# Shaping a nanobody to a cupin's surface loops

A proline flanked by two acidic residues sits in a surface loop of our target, a bacterial cupin type-2 domain-containing protein. Nearby lie another proline-rich loop and several strands bearing charged side chains. The structures and binding outcomes that follow are all computed, and none has been measured.

Target: MPHPNKIDFSAIEWISPMPGVRFKRHVVGNKQLRLVEYSREFAEPDWCVKGHTGYVIDGELEIDFDGTPVLYNTGDAINIPAGEENRHKAKILSEKATVFLSEDV

Starting nanobody: QVQLVESGGGLVQAGGSLRLSCAASGLTFSTYSVGWFRQAPGKEREFVAAIFRSRIIGYADSVKGRFTISRDNSKNTQYLQMNSLKPEDTAVYYCAATDGSGDWLDNSYPYWGQGTQVTVSS

Folding the sequences together gives this model.
């Protein structure tokens, strides 16, 4: 049995909800931890207003903050507060991108 | 108060069709994202389809080409037409809504119906 403070993502199945995105998730208390893989095919359906804390494991993406594009690469941290004032849309610039996210739920 | 009531579930043979309805009250489709999730026994609840408040329609890869989401504004009702049903489509189907931006995560939706059972026999 794995230790309760370790999340073994290899033991969690991928969920593929839409073209160009798949993820694994684990809910711990009021936190949701996700391993997310995107491809260039991915298109955001709407402006996201959720908060995200995370890390770009591999790849390149551009996050548009209400008309202001910001480039993120492998090794960059993501720290987006929740709210309409921080609404954003991601565009995948590499063939694939992998991010880790921690989100309040 | 936002209320969602699902109907149309039942037992159907593989290859068959069902149409689910989600009757909504207390919401305006133009400012809400309204979608469908499903949960099979022992599995996490998963995204099926939605019409987002942006008017973009999303479908999970597992149902694209077989399921069609639509709405009738005069009845304030959203539909899920499920064709070419497979045993793996067996689940409780839930209608869910948010006045925020919707996506494919169930915890992005604060409003839920009670669910309707769909059983697809082989």

Numbering runs sequentially along each chain, not by an antibody scheme. Every change is to the nanobody, and each mutant is built on, and compared with, the best design so far.

At the start, the nanobody's CDR2 loop rests against target Pro45 and Asp46. CDR3 lays its Trp104 across target Pro17, Met18 and Pro45, and pairs its Asp103 with target Lys50.

## The CDR2 and CDR3 contact surface

Do we gain or lose affinity by changing tyrosine 59 to phenylalanine, serine 101 to isoleucine and glycine 102 to phenylalanine?

Prediction: we lose a great deal. No reliable bound arrangement emerges. In CDR3, Ser101 had hydrogen-bonded to the backbone of target Trp47, and Gly102 had grazed target Pro45. Bulk may crowd this stretch, though CDR2's Tyr59 changes too.

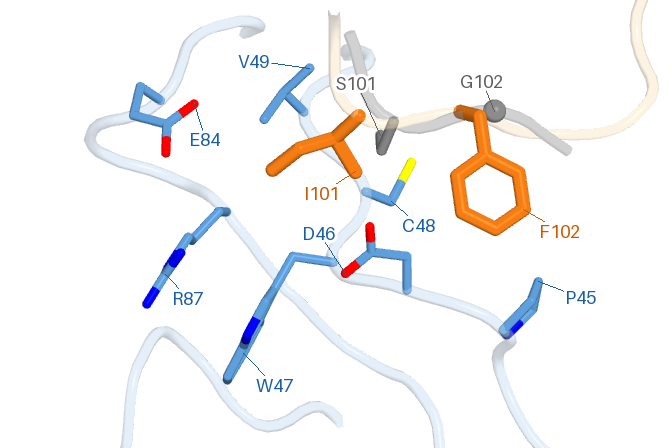
Serine 101 to isoleucine and glycine 102 to phenylalanine near target Pro45, Asp46 and Trp47, with old side chains gray, new ones orange and target residues blue. Throughout, dashed lines are the polar contacts of just the one model drawn; the text follows the consensus of the predictions, so the two can differ.

Is recognition compromised by phenylalanine 29 to isoleucine, glycine 58 to leucine and asparagine 107 to methionine?

Prediction: no, it improves, and we keep all three. The nanobody shifts its seat. CDR2's Leu58 presses on target Met18, which glycine only brushed. In CDR3, position 107 trades a hydrogen bond to target Gln32 for contact with target Ile15, Pro17 and Phe23. Covering this nonpolar patch plausibly helps. Position 29, in CDR1, makes no lasting contact either way.

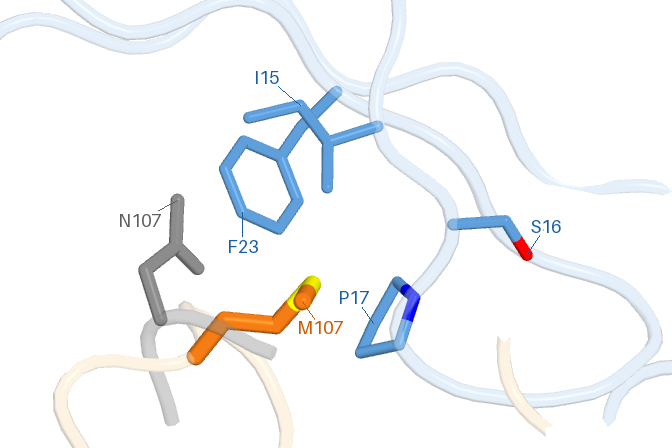
Asparagine 107 to methionine near target Ile15, Pro17 and Phe23, with the old binder overlaid on the new pose.

Would serine 54 to isoleucine with glycine 102 to arginine be bad news for binding?

Prediction: yes, very bad news. CDR2's Ile54 still touches target Asp46 but cannot make serine's hydrogen bond to the backbone of target Pro45. Arg102 finds no stable partner to compensate.

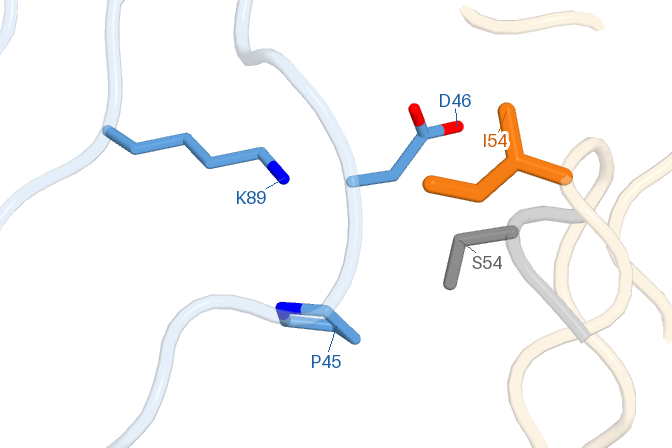
Serine 54 to isoleucine beside target Pro45 and Asp46.

Is binding preserved with phenylalanine 52 to tryptophan and leucine 105 to valine?

Prediction: no, it is sharply reduced. CDR2's Trp52 still lies on target Pro45. But where CDR3's Leu105 nestled against target Met18, Phe42 and Glu44, the shorter valine only skims the surface. The nanobody's own framework Glu44 also nears target Glu13, a possible repulsion.

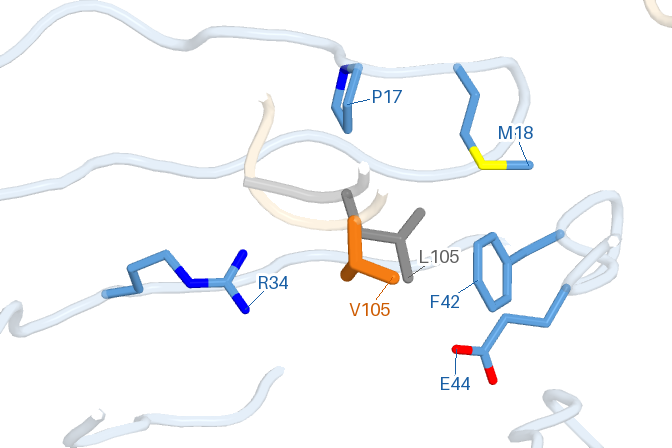
Leucine 105 to valine among target Met18, Phe42 and Glu44.

With leucine 58 to aspartate and leucine 105 to isoleucine, would you call the binder stronger or weaker?

Prediction: much weaker. Asp58 all but lets go of target Met18, and a charge probably suits that greasy patch poorly. Ile105 keeps target Phe42 and Glu44 but also loses Met18, and the same two glutamates approach each other.

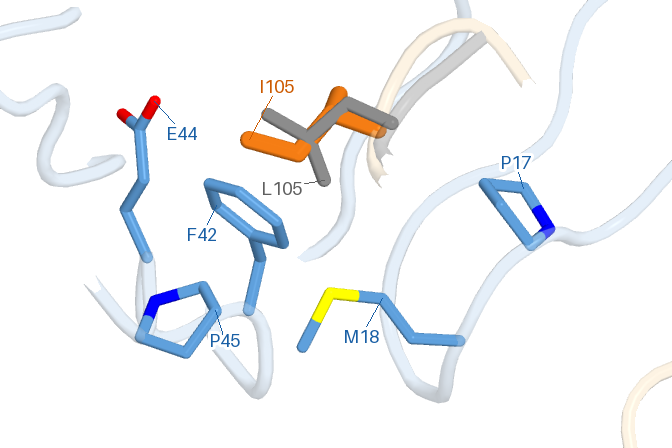
Leucine 105 to isoleucine among target Met18, Phe42 and Glu44.

## Around Pro45, Asp46 and Lys50

Does binding improve with arginine 53 to lysine and serine 54 to histidine?

Prediction: yes, and both changes carry forward. CDR2's Lys53 gives up arginine's salt bridge to target Asp46, while His54 hydrogen-bonds to that aspartate instead of the Pro45 backbone. In CDR3, Ser101 gains contact with target Val49, and Ser108 bonds to target Lys50. The benefit may lie in this resettling.

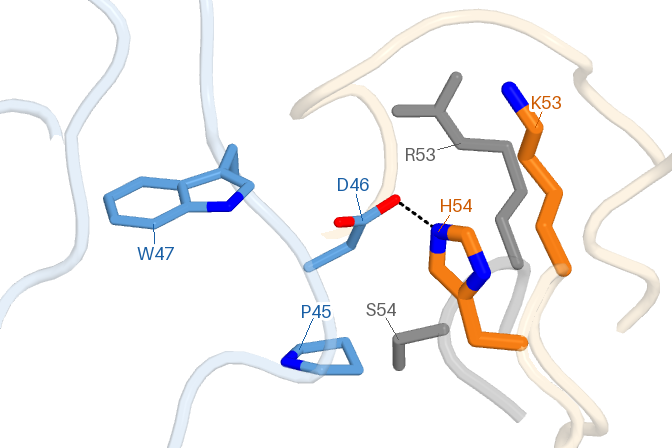
Arginine 53 to lysine and serine 54 to histidine near target Pro45, Asp46 and Trp47.

Is affinity gained or lost with isoleucine 56 to glutamate and serine 108 to threonine?

Prediction: lost, by a wide margin. CDR2's Glu56 still meets target Pro45, and Thr108 still bonds to target Lys50, so the contacts do not explain it. Placing a carboxylate near an acidic loop is one possible cost.

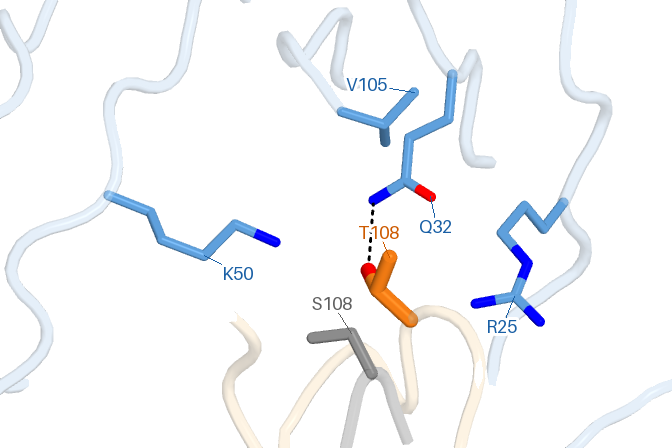
Serine 108 to threonine near target Arg25, Gln32 and Lys50.

Do isoleucine 56 to threonine, serine 101 to threonine and aspartate 106 to asparagine compromise recognition?

Prediction: yes, severely. Thr56 loosens on target Pro45, and Thr101 leaves target Val49. CDR3's Asp106 had formed a salt bridge with target Lys50 and a hydrogen bond with target Gln32. Neutral asparagine loses both, though it bonds to target Arg34. Any of these losses could matter.

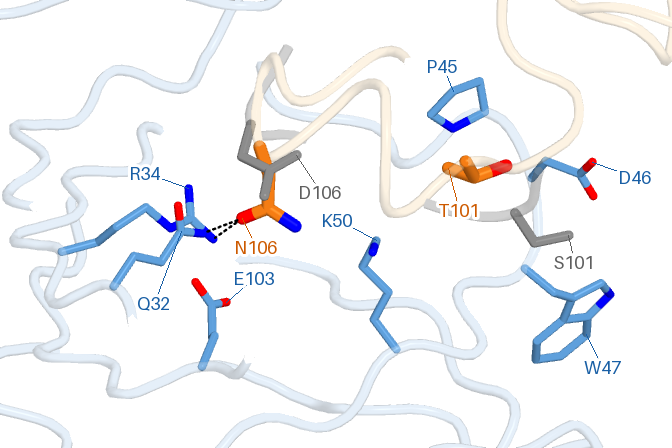
Aspartate 106 to asparagine and serine 101 to threonine near target Gln32, Arg34, Trp47 and Lys50.

Are phenylalanine 52 to serine and isoleucine 56 to leucine bad news for binding?

Prediction: yes, binding weakens. Leu56 stays on target Pro45, but little Ser52 no longer reaches it. Aromatic rings pack well against proline, so the missing ring is the likelier cause.

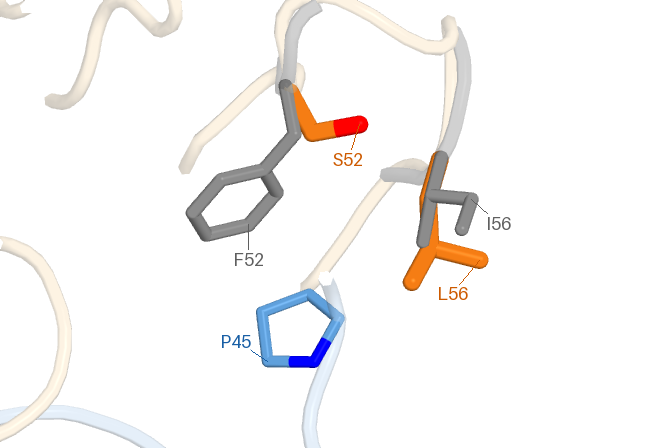
Phenylalanine 52 to serine and isoleucine 56 to leucine beside target Pro45.

Does binding survive isoleucine 56 to tryptophan with glycine 102 to tyrosine?

Prediction: it falls steeply, and no convincing complex forms. Ile56 had rested on target Pro45, and Gly102 had lain lightly against target Trp47, Cys48 and Lys50. There may be no room for one or both of the new aromatics.

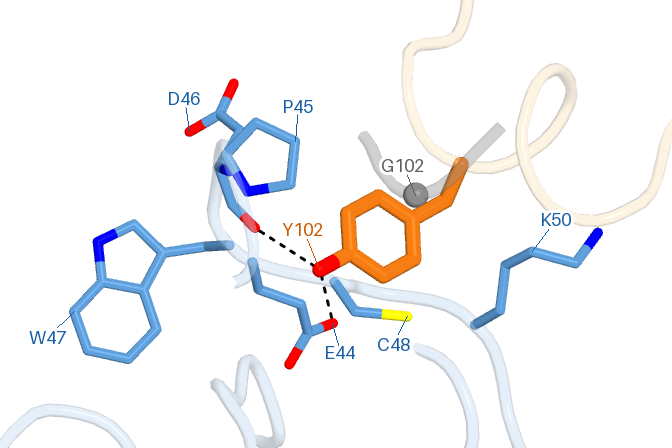
Glycine 102 to tyrosine near target Trp47, Cys48 and Lys50.

## CDR3 between the loops and strands

Would histidine 54 to serine and aspartate 106 to glutamate make a stronger or weaker binder?

Prediction: weaker. Ser54 hydrogen-bonds to target Pro45 and Asp46, and Glu106 keeps the salt bridge to target Lys50. Yet Glu106 leaves target Phe23, and the nanobody's Trp104 slips off Pro45 and Asp46. The longer acid may displace CDR3.

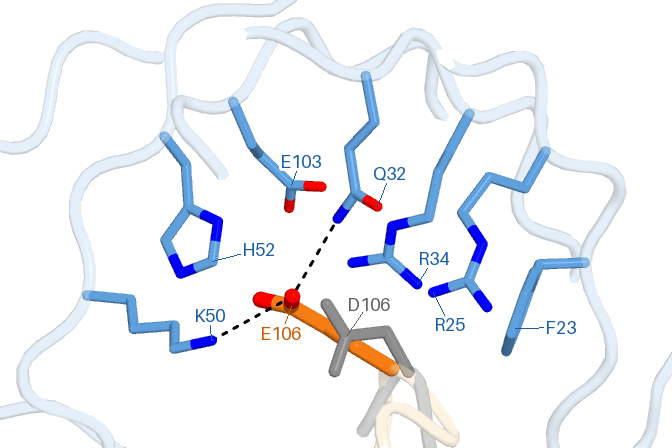
Aspartate 106 to glutamate among target Phe23, Gln32, Arg34 and Lys50.

Is binding improved by lysine 53 to arginine, isoleucine 56 to serine and leucine 105 to alanine?

Prediction: no, it declines steeply. Arg53 recovers its salt bridge to target Asp46, but Ser56 scarcely reaches target Pro45, and Ala105 abandons target Phe42, Glu44 and Cys48. The nanobody's Asp103 also swaps target Lys50 for Arg34. The restored charge pair apparently cannot offset the lost packing.

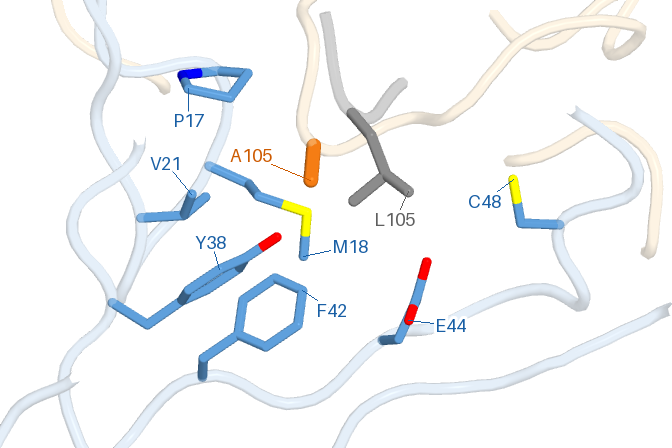
Leucine 105 to alanine among target Val21, Phe42, Glu44 and Cys48.

Do phenylalanine 52 to tyrosine, aspartate 103 to glutamate and aspartate 106 to leucine raise or lower affinity?

Prediction: they lower it greatly, leaving no dependable bound structure. Phe52 had covered target Pro45, and both aspartates had paired with target Lys50. Lengthening one acid and removing the other plausibly dismantles that pairing.

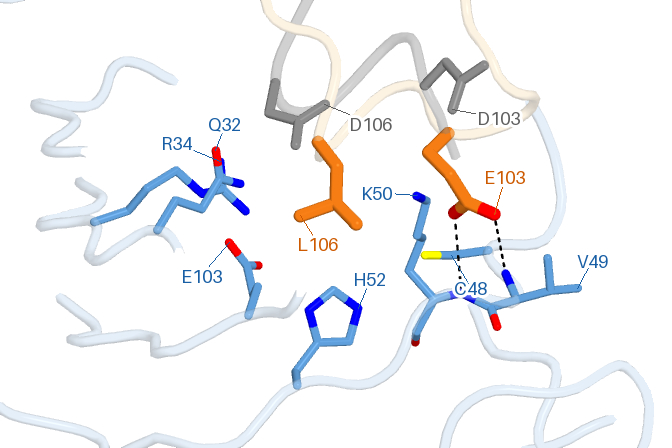
Aspartate 103 to glutamate and aspartate 106 to leucine near target Gln32, Arg34 and Lys50.

Does recognition suffer with histidine 54 to serine and leucine 105 to lysine?

Prediction: no, it improves, and both changes stay. Ser54 regains the bond to the target's Pro45 backbone. Lys105 loses leucine's contacts with target Arg34 and Phe42, but still lies along target Glu44 and Cys48 and adds a salt bridge to that glutamate. Ser54 also appeared in a weaker mutant, so lysine is the likelier contributor, though it is never tested alone.

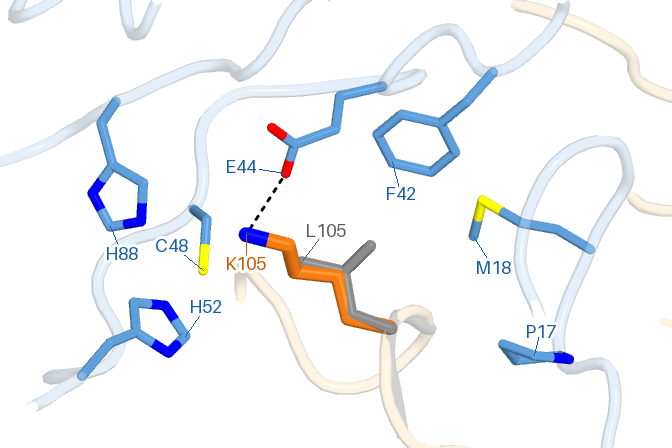
Leucine 105 to lysine near target Phe42, Glu44 and Cys48.

Should we take serine 101 to phenylalanine and glycine 102 to serine as bad news?

Prediction: yes, binding is far poorer. Phe101 moves onto target Asp46, losing a backbone-to-backbone hydrogen bond with target Val49. Ser102 touches target Lys50, while the nanobody's Trp104 loses target Glu44 and Asp46. Larger residues here seem to disturb the loop's fit.

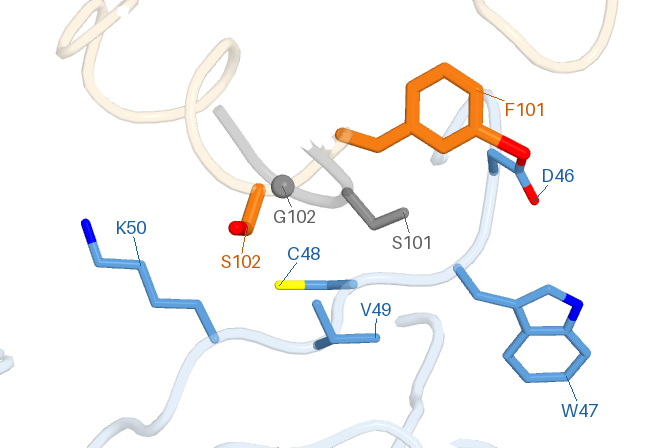
Serine 101 to phenylalanine and glycine 102 to serine near target Asp46, Val49 and Lys50.

Is binding maintained with tyrosine 59 to phenylalanine and methionine 107 to isoleucine?

Prediction: no, it drops sharply. Position 59 still grazes target Pro19, and position 107 still rests on target Pro17, so local contacts explain little. Farther away, Ser54 loses its packing on target Asp46 and Ser101 its backbone bond to target Val49, suggesting a subtle repositioning.

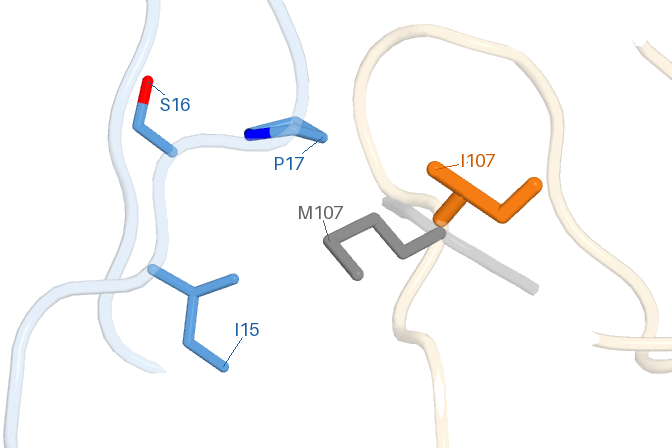
Methionine 107 to isoleucine near target Ile15, Ser16 and Pro17.

## What this target wants

The best design overall carries Ile29, Lys53, Leu58, Lys105 and Met107, with position 54 back to serine. It is predicted to bind far better than the starting nanobody.

Final nanobody: QVQLVESGGGLVQAGGSLRLSCAASGLTISTYSVGWFRQAPGKEREFVAAIFKSRIILYADSVKGRFTISRDNSKNTQYLQMNSLKPEDTAVYYCAATDGSGDWKDMSYPYWGQGTQVTVSS

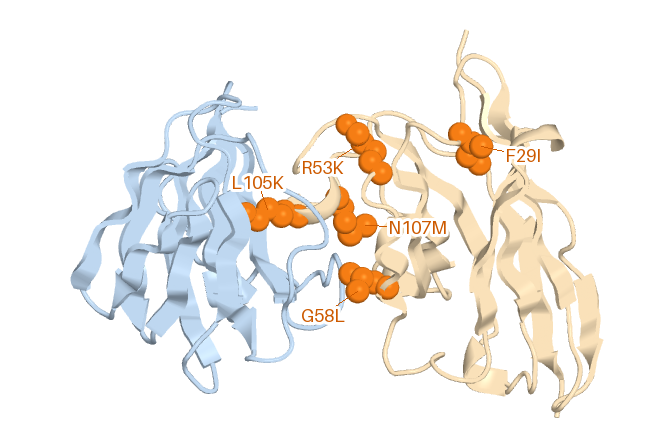
The final complex, with the target pale blue, the binder pale orange and side chains that differ from the start as orange spheres.

Because changes always come in groups, single-position preferences are inferences. The predictions favor nonpolar cover for the target's prolines: the nanobody's Phe52, Ile56, Leu58 and Trp104 around target Pro45, and its framework Phe47 and Met107 on target Pro17. They also favor short acids at nanobody positions 103 and 106 facing target Lys50, a long positive side chain at 105 for target Glu44, and a hydrogen-bond donor at 54.

The predictions argue against enlarging the nanobody's Ser101 or Gly102, putting polar residues at 56 or an acid at 58, and using alanine, valine or isoleucine at 105.